Nanobody variants against a ParB/Sulfiredoxin domain-containing protein

The target was a ParB/Sulfiredoxin domain-containing protein.

Target sequence: MATETISVQWKDEPEEHDYPAAADYLELLAGPKIVRAVVDDLRAAPLSYKKAKDILRAARLELLPPENAHVRRDLIKINNGKSLSPILLVRGDFRTGTPLVIADGYHRVCAIHWADENIAIPAKIAALP

Starting nanobody, numbered sequentially along the chain: QVQLVESGGALVQPGGSLRLSCAASGFTVSNVDMRWYRQAPGKEREWVAGILRKIGFASYEDSVKGRFTISRDDARNTVYLQMNSLKPEDTAVYYCAAIFILDSVRGISKEYWGQGTQVTVSS

In silico complex, binder last:
């Protein structure tokens, strides 16, 4: 017997706690007024779909191994069919060489890449302030 | 034509062992995600174990971790579930499932299921 389902279960929106987590990271890069504006933009952004390998390349980040504890946790969710949250990104700037920032979801990007590099990841993307 | 046939279910005493087999035809087991589920009477079907196609990453539900092992045998095109230290609460019908990616952008897949094999753990 066969049924059609979604291979990676994605929540329709990030969890509310994902936005403070993104803010905590972004505070390493900018002051609180700018971070709040970026997080507000992330909350309002529509979902768009991007491949894990493109995200890693644009962010200039390495693919973390399956043995990483957080990547492993996300791989278990994929293997179990449990849902993952969309990721939060801040667009880079081609002219200045500023890379894409993964404000939340780096380990999810790595886990998806290991599971199937052709699966696109739903992401909310804010403009670089 | 995709088919999955489970076998190896039996009546066994607590503490015993069984190996379940899921013989696949119409596809190569290493090319898709393979999972075992179980359903006890009056309960919802629950995930037991899975093995991912690309890297062979295996993972297990907490209650069976350390006791059960999922594996693939490409030569026989078969997936196994080795079950050790069986407990009465492991009593269920065990199902093998194959997960095919249909649309990677939309994340749509197709699941194929076997008929199930009964495992009973009783004194």
């Amino acid at each position: 017997m066969a049924t059609e389902t979604i291979s990676v279960q994605w929540k329709d929106e990030p969890e509310e706690h994902d936005y403070p987590a993104a803010a905590d990271y972004l505070e390493l890069l900018a002051g609180p007024k700018i971070v709040r504006a970026v997080v507000d933009d992330l909350r309002a952004a529509p979902l768009s779909y991007k491949k894990a390998k493109d995200i890693l390349r644009a962010a200039r980040l390495e693919l973390l191994p399956p043995e990483n504890a957080h990547v492993r946790r996300d791989l278990i969710k994929i293997n179990n069919g449990k849902s993952l949250s969309p990721i939060l990104l801040v667009r880079g700037d081609f002219r200045t060489g500023t890379p894409l920032v993964i404000a939340d979801g780096y380990h999810r990007v790595c886990a998806i890449h290991w599971a199937d590099e052709n699966i696109a990841i739903p992401a909310k993307i804010a403009a670089l302030p | 034509q995709v088919q999955l046939v489970e076998s190896g279910g039996a009546l066994v005493q607590p503490g015993g062992s069984l190996r379940l087999s899921c013989a696949a035809s119409g596809f190569t087991v290493s090319n898709v995600d393979m999972r075992w589920y179980r359903q006890a009477p009056g309960k919802e079907r629950e995930w037991v174990a899975g093995i991912l196609r690309k890297i062979g990453f295996a993972s297990y539900e907490d209650s069976v971790k350390g006791r059960f092992t999922i594996s693939r045998d490409d030569a026989r095109n078969t997936v196994y579930l080795q079950m050790n230290s069986l407990k009465p609460e492991d009593t269920a019908v065990y199902y093998c499932a194959a997960i095919f990616i249909l649309d990677s952008v939309r994340g749509i897949s197709k699941e194929y299921w076997g008929q199930g094999t009964q495992v009973t753990v009783s004194s």

Nothing was measured experimentally; all structures and binding effects were computational predictions.

Trial 1 introduced p.Ser59Asp + p.Gly107Ile into the starting nanobody. Predicted binding was far weaker, and the start remained the current lead. Binder Ser59 in CDR2 had rested against target Ile76 and hydrogen-bonded to target Asn79, while the backbone of binder Gly107 in CDR3 had paired with that of target Ser7. The variant could not be placed reliably on the target. Either the new charge or the added bulk could have been responsible.

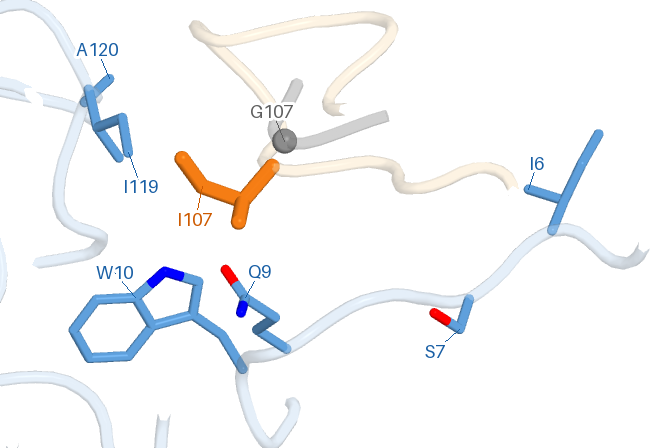
Close-up of p.Gly107Ile, with the old residue gray, the new one orange and target residues, including Ile6, Ser7 and Ile119, blue. Only one of the repeated predictions is pictured each time, with dashes for its possible hydrogen bonds; the text goes by what most predictions agree on, which may be fewer bonds.

Trial 2 tested p.Arg35Gln. Predicted affinity fell sharply. Binder Arg35 in CDR1 had donated hydrogen bonds to the backbone of target Ile78 and Asn79, near the end of a helix, but the glutamine variant gave no dependable complex. Carbonyls exposed at a helix end suit a positively charged donor, and the shorter, neutral glutamine probably could not substitute.

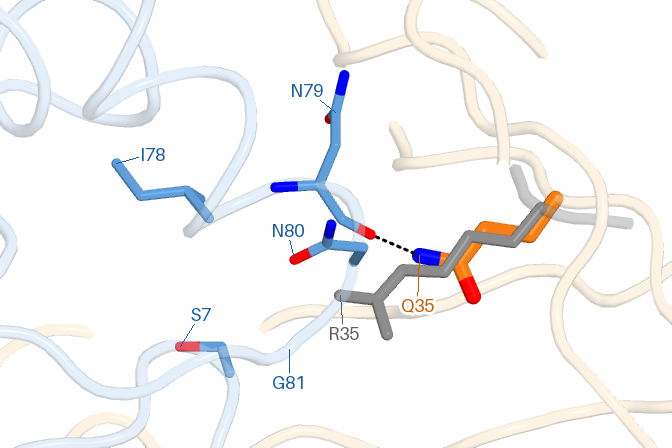
The p.Arg35Gln replacement with target Ile78, Asn79, Asn80 and Gly81.

Trial 3 combined p.Ile55Val + p.Phe57Tyr. The pair was expected to reduce affinity greatly. Binder Ile55 had lain against target Pro66 and Trp114, and binder Phe57 had covered Arg72, Leu75 and Ile76 on the target helix. With both replaced, the binding arrangement was uncertain. The tyrosine hydroxyl may have fitted that largely nonpolar patch poorly, although this trial could not separate its effect from that of the smaller valine.

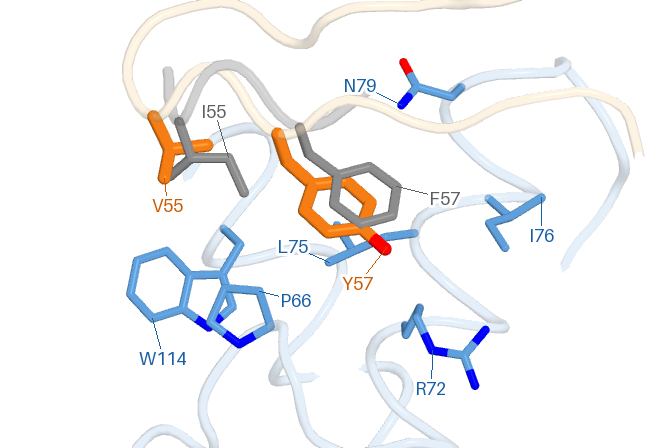
The p.Ile55Val + p.Phe57Tyr pair with target Pro66, Arg72, Leu75, Ile76 and Trp114.

Trial 4 applied p.Ile51Val + p.Gly107Asn. Predicted binding was stronger, and this variant became the current lead. Binder Val51 kept the backbone hydrogen bond that isoleucine had made to target Asn79. Binder Asn107 preserved the backbone pairing with target Ser7, while adding contact with target Ile6 and Ser7 and side-chain hydrogen bonds to the backbone of target Ser7 and Val8. Nearby, binder Ser104 exchanged a backbone bond with target Ala120 for a hydrogen bond to target Asp116. The contacts suggested a role for the asparagine amide, but neither replacement was tested alone.

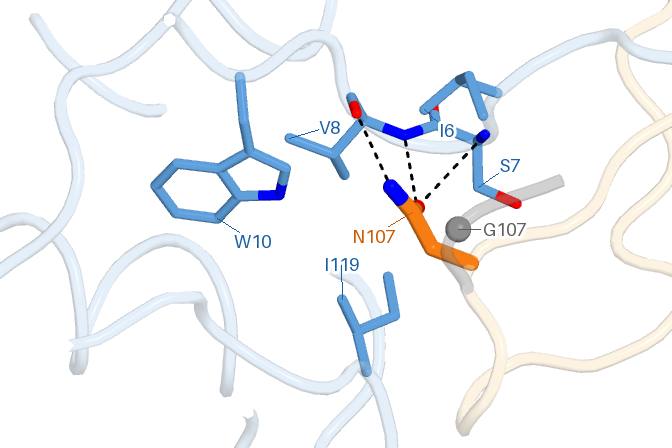
The p.Gly107Asn replacement with target Ile6, Ser7, Val8 and Trp10.

Trial 5 added p.Ile55Val + p.Ile108Glu to the current lead. Predicted affinity was essentially unchanged, and neither was kept. Binder Val55 still met target Trp114 but no longer reached Pro66. Binder residue 108 bonded to target Ser7 through its backbone in both versions, which probably explained its tolerance of a charge. Because valine was accommodated here, the tyrosine became the likelier cause of the loss in trial 3.

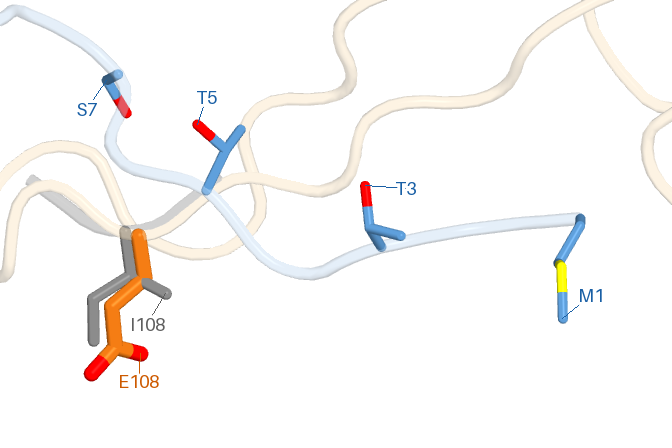
The p.Ile108Glu replacement with target Met1, Thr3, Thr5 and Ser7.

Trial 6 examined p.Phe57Glu. Predicted binding weakened. The binder's ring contacts with target Arg72, Leu75 and Ile76 disappeared, along with that position's backbone bond to target Asn79, and the glutamate ended up near the likewise negative target Glu67. Binder Arg35 and Trp47 also lost their bonds to the target backbone as the complex rearranged. Lost hydrophobic cover and charge repulsion both plausibly contributed.

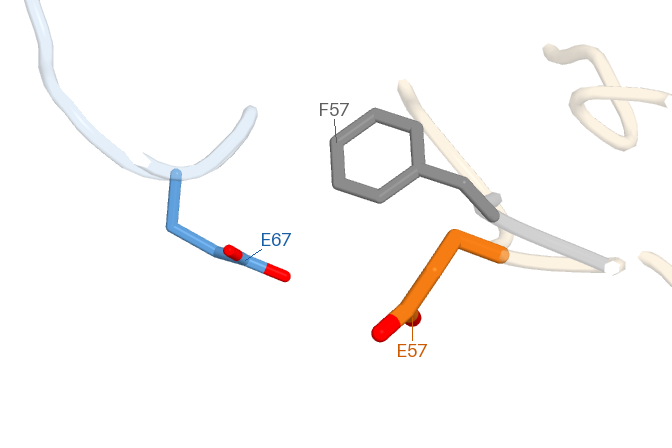
The p.Phe57Glu replacement and target Glu67, with the old binder superimposed on the new pose.

Trial 7 paired p.Leu52Asn + p.Ser59Ile. Predicted affinity stayed about level, so the current lead was retained. Binder residue 52 traded contact with target Asn79 for a hydrogen bond to the backbone of target Trp114. Binder residue 59 left target Ile76 and Asn79 to lie against target Arg72 and Leu75. Binder Arg35 switched from the target backbone to the Asn79 side chain. The new interactions apparently offset those lost.

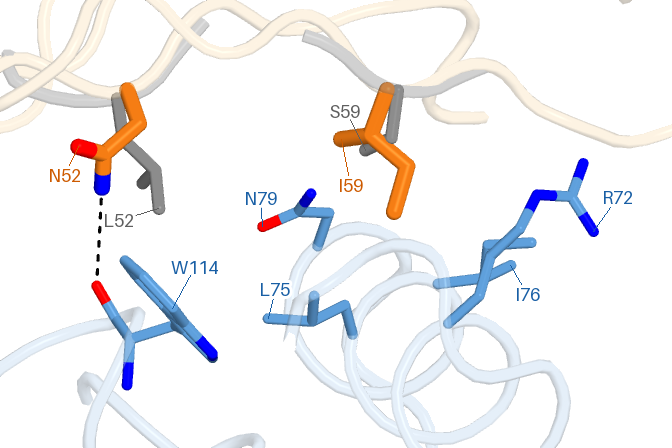
The p.Leu52Asn + p.Ser59Ile pair with target Arg72, Leu75, Asn79 and Trp114, the old binder overlaid on the new pose.

Trial 8 introduced p.Ser109Ala. This replacement was expected to enhance affinity and was carried into the current lead. Binder Ser109 had paired its backbone with target Thr5 and hydrogen-bonded to target Ser7. Alanine kept the Thr5 pairing, gave up the Ser7 bonds and nestled against target Thr5, Ile6 and Ser7. Binder Ile101 also came against target Ser7, although binder Asn107 and Ile108 lost backbone bonds to it. A close-fitting methyl group seemed to suit this target strand better than a hydroxyl, which is costly to remove from water.

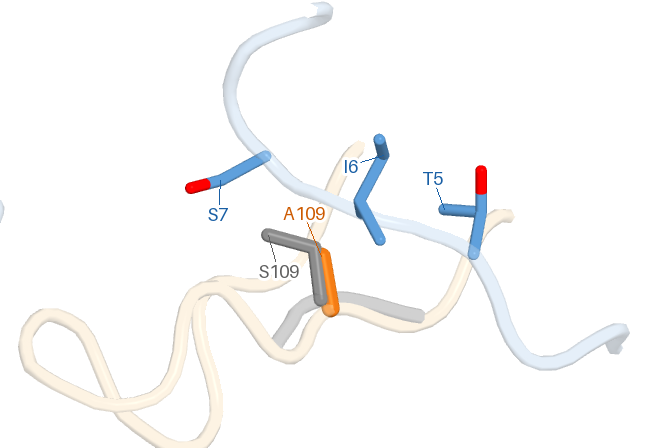
The p.Ser109Ala replacement with target Thr5, Ile6 and Ser7.

Trial 9 tested p.Arg35Ala. Predicted affinity fell. Where arginine had bonded to the backbone of target Ile78 and Asn79, alanine made no lasting contact. The bond from binder Val51 to target Asn79 and the salt bridge from binder Arg53 to target Asp116 also vanished. Together with trial 2, this suggested that the long, charged side chain helped seat the neighboring CDR2 loop.

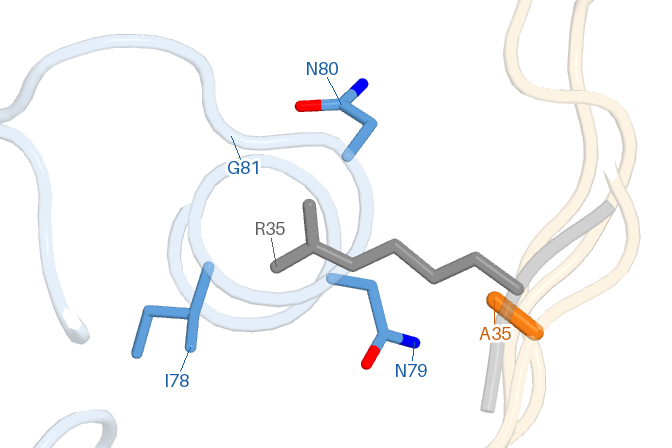
The p.Arg35Ala replacement with target Ile78, Asn79, Asn80 and Gly81.

Trial 10 made the replacement p.Lys54Arg. Predicted binding was much the same, and lysine stayed. Binder Lys54 had formed a salt bridge with target Asp116, whereas arginine only grazed the target from His113 to Asp116. That bridge therefore appeared dispensable, perhaps because the positive charge remained nearby.

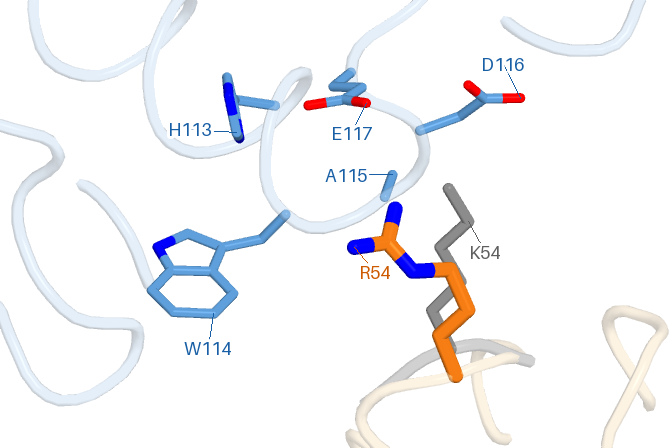
The p.Lys54Arg replacement with target His113, Trp114, Ala115 and Asp116.

Trial 11 combined p.Phe100Glu + p.Ile101Pro. Predicted affinity rose, and both joined the current lead. Binder residue 100 had no persistent target contact before or after, and binder Pro101 merely brushed target Ser7, against which isoleucine had rested. Elsewhere, binder Leu52 gained contact with target Ile78, and binder Lys54 with target Ala115. Contacts at the replaced positions did not explain the gain. Proline might have restrained CDR3 in a useful shape, but the two effects were not separated.

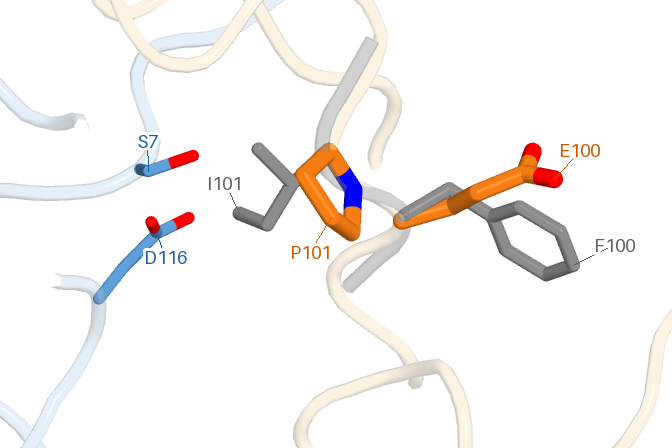
The p.Phe100Glu + p.Ile101Pro pair with target Ser7 and Asp116.

Trial 12 applied p.Arg35Asn + p.Asn107Arg. Predicted binding was much weaker than for the current lead. Binder Asn35 scarcely reached target Asn79 and made neither of arginine's bonds to the helix backbone. Binder Arg107 paired with target Ser7 through its main chain, but lacked asparagine's contact with target Ile6 and side-chain bonds to the Ser7 and Val8 backbone. Disturbing the helix and strand contacts together may have accounted for the size of the loss.

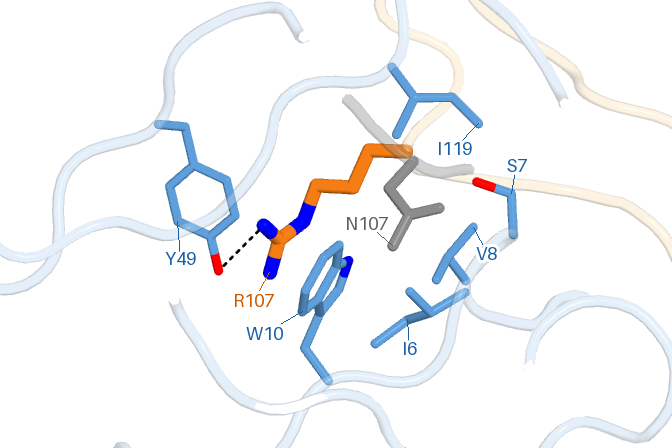
The p.Asn107Arg replacement with target Ile6, Ser7, Val8 and Tyr49.

Trial 13 examined p.Arg53Val + p.Phe57Met. These replacements were expected to reduce affinity. Binder Arg53 had formed a salt bridge with target Asp116, while valine found no stable partner. Binder Met57 still covered target Arg72, Leu75 and Ile76, but the backbone bond to target Asn79 was gone. The missing charge pair, the exchange of a rigid ring for a flexible chain, or both could have mattered.

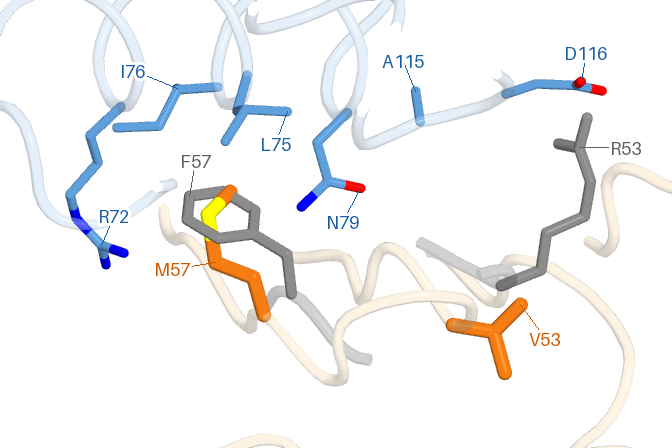
The p.Arg53Val + p.Phe57Met pair with target Arg72, Leu75, Ile76, Asn79 and Asp116.

Trial 14 introduced p.Asn31Ser. No appreciable change in affinity was predicted, and the replacement was not kept. Neither side chain at this binder CDR1 position engaged the target consistently, which fitted the outcome.

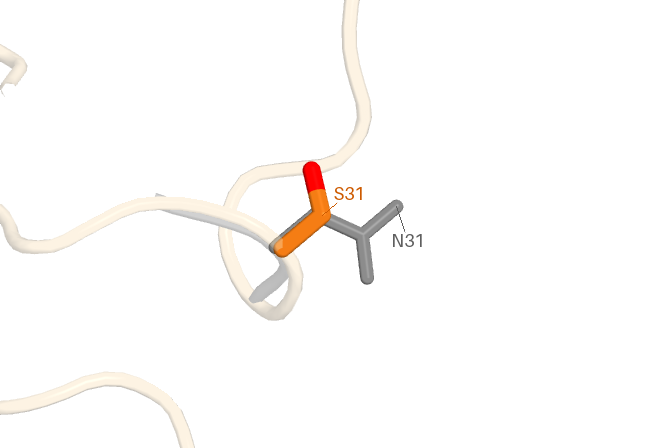
The p.Asn31Ser replacement, with no target residue near enough to be drawn.

Trial 15 paired p.Ser104Arg + p.Asn107Gly. Predicted affinity dropped. Binder residue 104 stayed against target Asn118 and converted its hydrogen bond with target Asp116 into a salt bridge. Binder Gly107 offered only backbone pairing with target Ser7, in place of asparagine's interactions with target Ile6, Ser7 and Val8. Any benefit from the new bridge was apparently outweighed, possibly by the missing amide and glycine's flexibility.

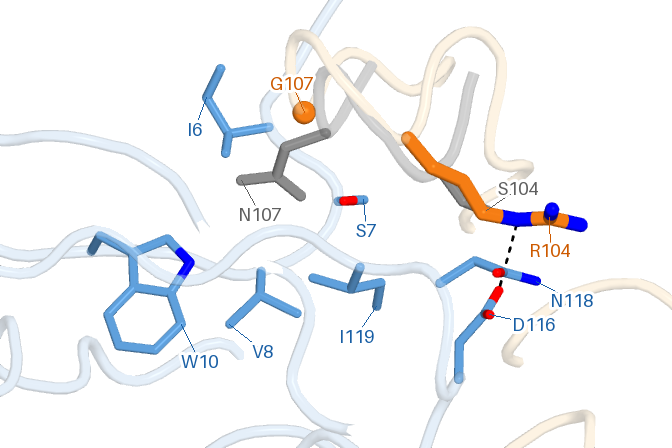
The p.Ser104Arg + p.Asn107Gly pair with target Ile6, Ser7, Val8, Asp116 and Asn118.

Trial 16 tested p.Ala109Asn. The result was weaker predicted binding. Binder Asn109 kept its backbone pairing and contact with target Thr5 and hydrogen-bonded to target Ser7, but lost alanine's snug fit against target Ile6 and Ser7. As with serine, a polar group here seemed to be worth less than a compact nonpolar one.

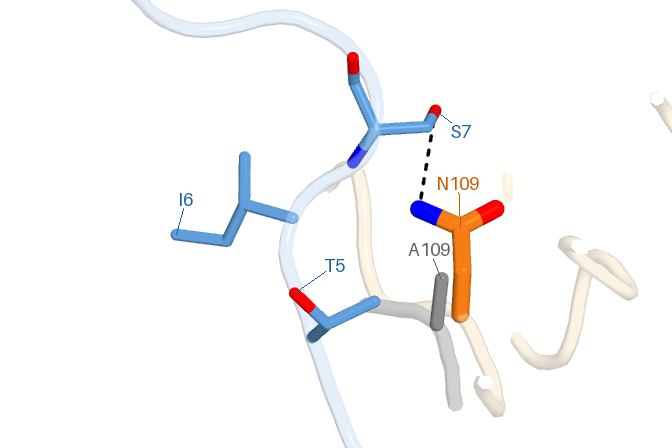
The p.Ala109Asn replacement with target Thr5, Ile6 and Ser7.

Trial 17 combined p.Ile55Val + p.Ala58Val. Predicted affinity hardly moved, leaving the current lead in place. Binder Val55 again held target Trp114 while losing Pro66, and binder residue 58 only skimmed target Asn79 as either alanine or valine. Both positions appeared to tolerate these modest changes in nonpolar bulk.

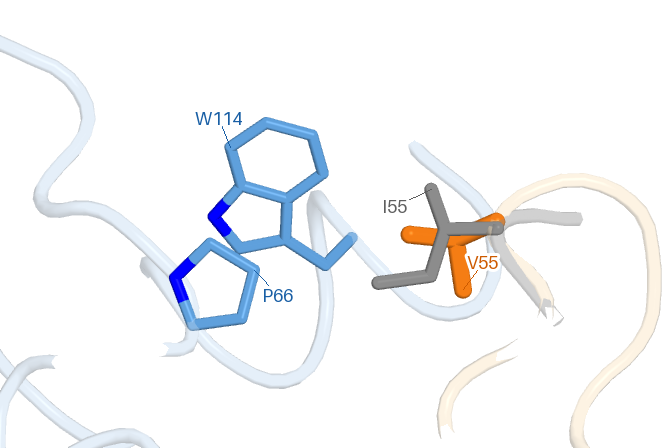
The p.Ile55Val replacement with target Pro66 and Trp114.

Trial 18 applied p.Ala58Val + p.Asn107Val. Predicted binding was weaker. Binder Val58 made only glancing contact with target Arg72 and Asn79. Binder Val107 lay against target Ile6, Ser7, Val8 and Ile119 and paired with the Ser7 backbone, but could not supply asparagine's side-chain hydrogen bonds. Since binder Val58 had been tolerated in trial 17, position 107 was the likelier cause, suggesting that broader nonpolar contact did not make up for those bonds.

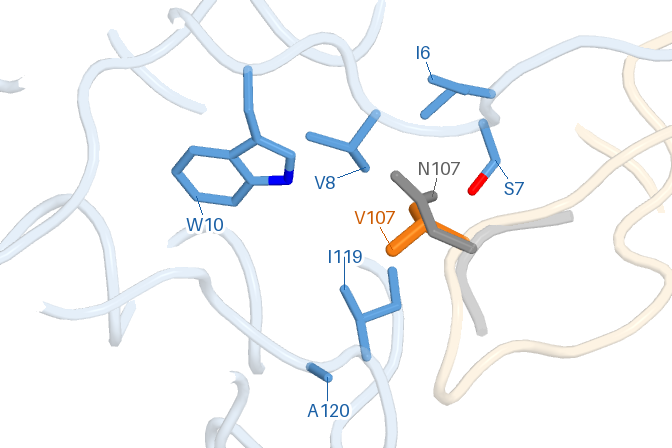
The p.Asn107Val replacement with target Ile6, Ser7, Val8 and Ile119.

The best design overall came from trial 11 and carried p.Ile51Val + p.Phe100Glu + p.Ile101Pro + p.Gly107Asn + p.Ser109Ala. Its predicted binding was far stronger than that of the start, and its interface was modelled with confidence.

Final sequence: QVQLVESGGALVQPGGSLRLSCAASGFTVSNVDMRWYRQAPGKEREWVAGVLRKIGFASYEDSVKGRFTISRDDARNTVYLQMNSLKPEDTAVYYCAAIEPLDSVRNIAKEYWGQGTQVTVSS

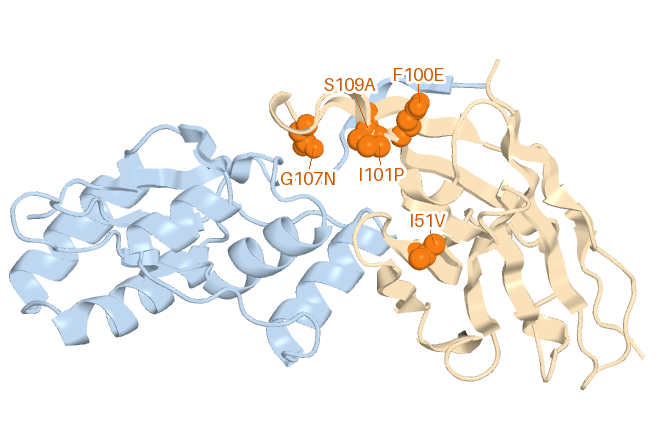
The whole final complex, with the target pale blue, the binder pale orange and side chains that differ from the start as orange spheres.

The predictions favored a binder that engaged the target's helix around Asn79, its N-terminal strand and its loop around Asp116 together. At the helix, they favored a long, positive donor at binder position 35 and a nonpolar ring at 57, supplied by arginine and phenylalanine. Binder Trp47, Ser59 and the backbone of Gly50 and Val51 surrounded target Asn79 with further hydrogen bonds. Along the strand, the preferred binder residues were a small, nonpolar Ala109 and, on evidence from paired replacements, Asn107, whose amide reached the target backbone. Binder Arg53 and Ser104 gave target Asp116 a charged and a polar partner, while binder Glu100 and Pro101 were favored as a pair despite little direct contact.

The predictions argued against shorter, neutral residues at binder position 35, a negative charge or probably tyrosine at 57, and polar side chains at 109. Every variant that gave up binder Asn107 or Arg53 also had lower predicted affinity, though always alongside another replacement. The replacements tried at binder positions 31, 54, 55, 58 and 108 appeared tolerable but brought no predicted gain.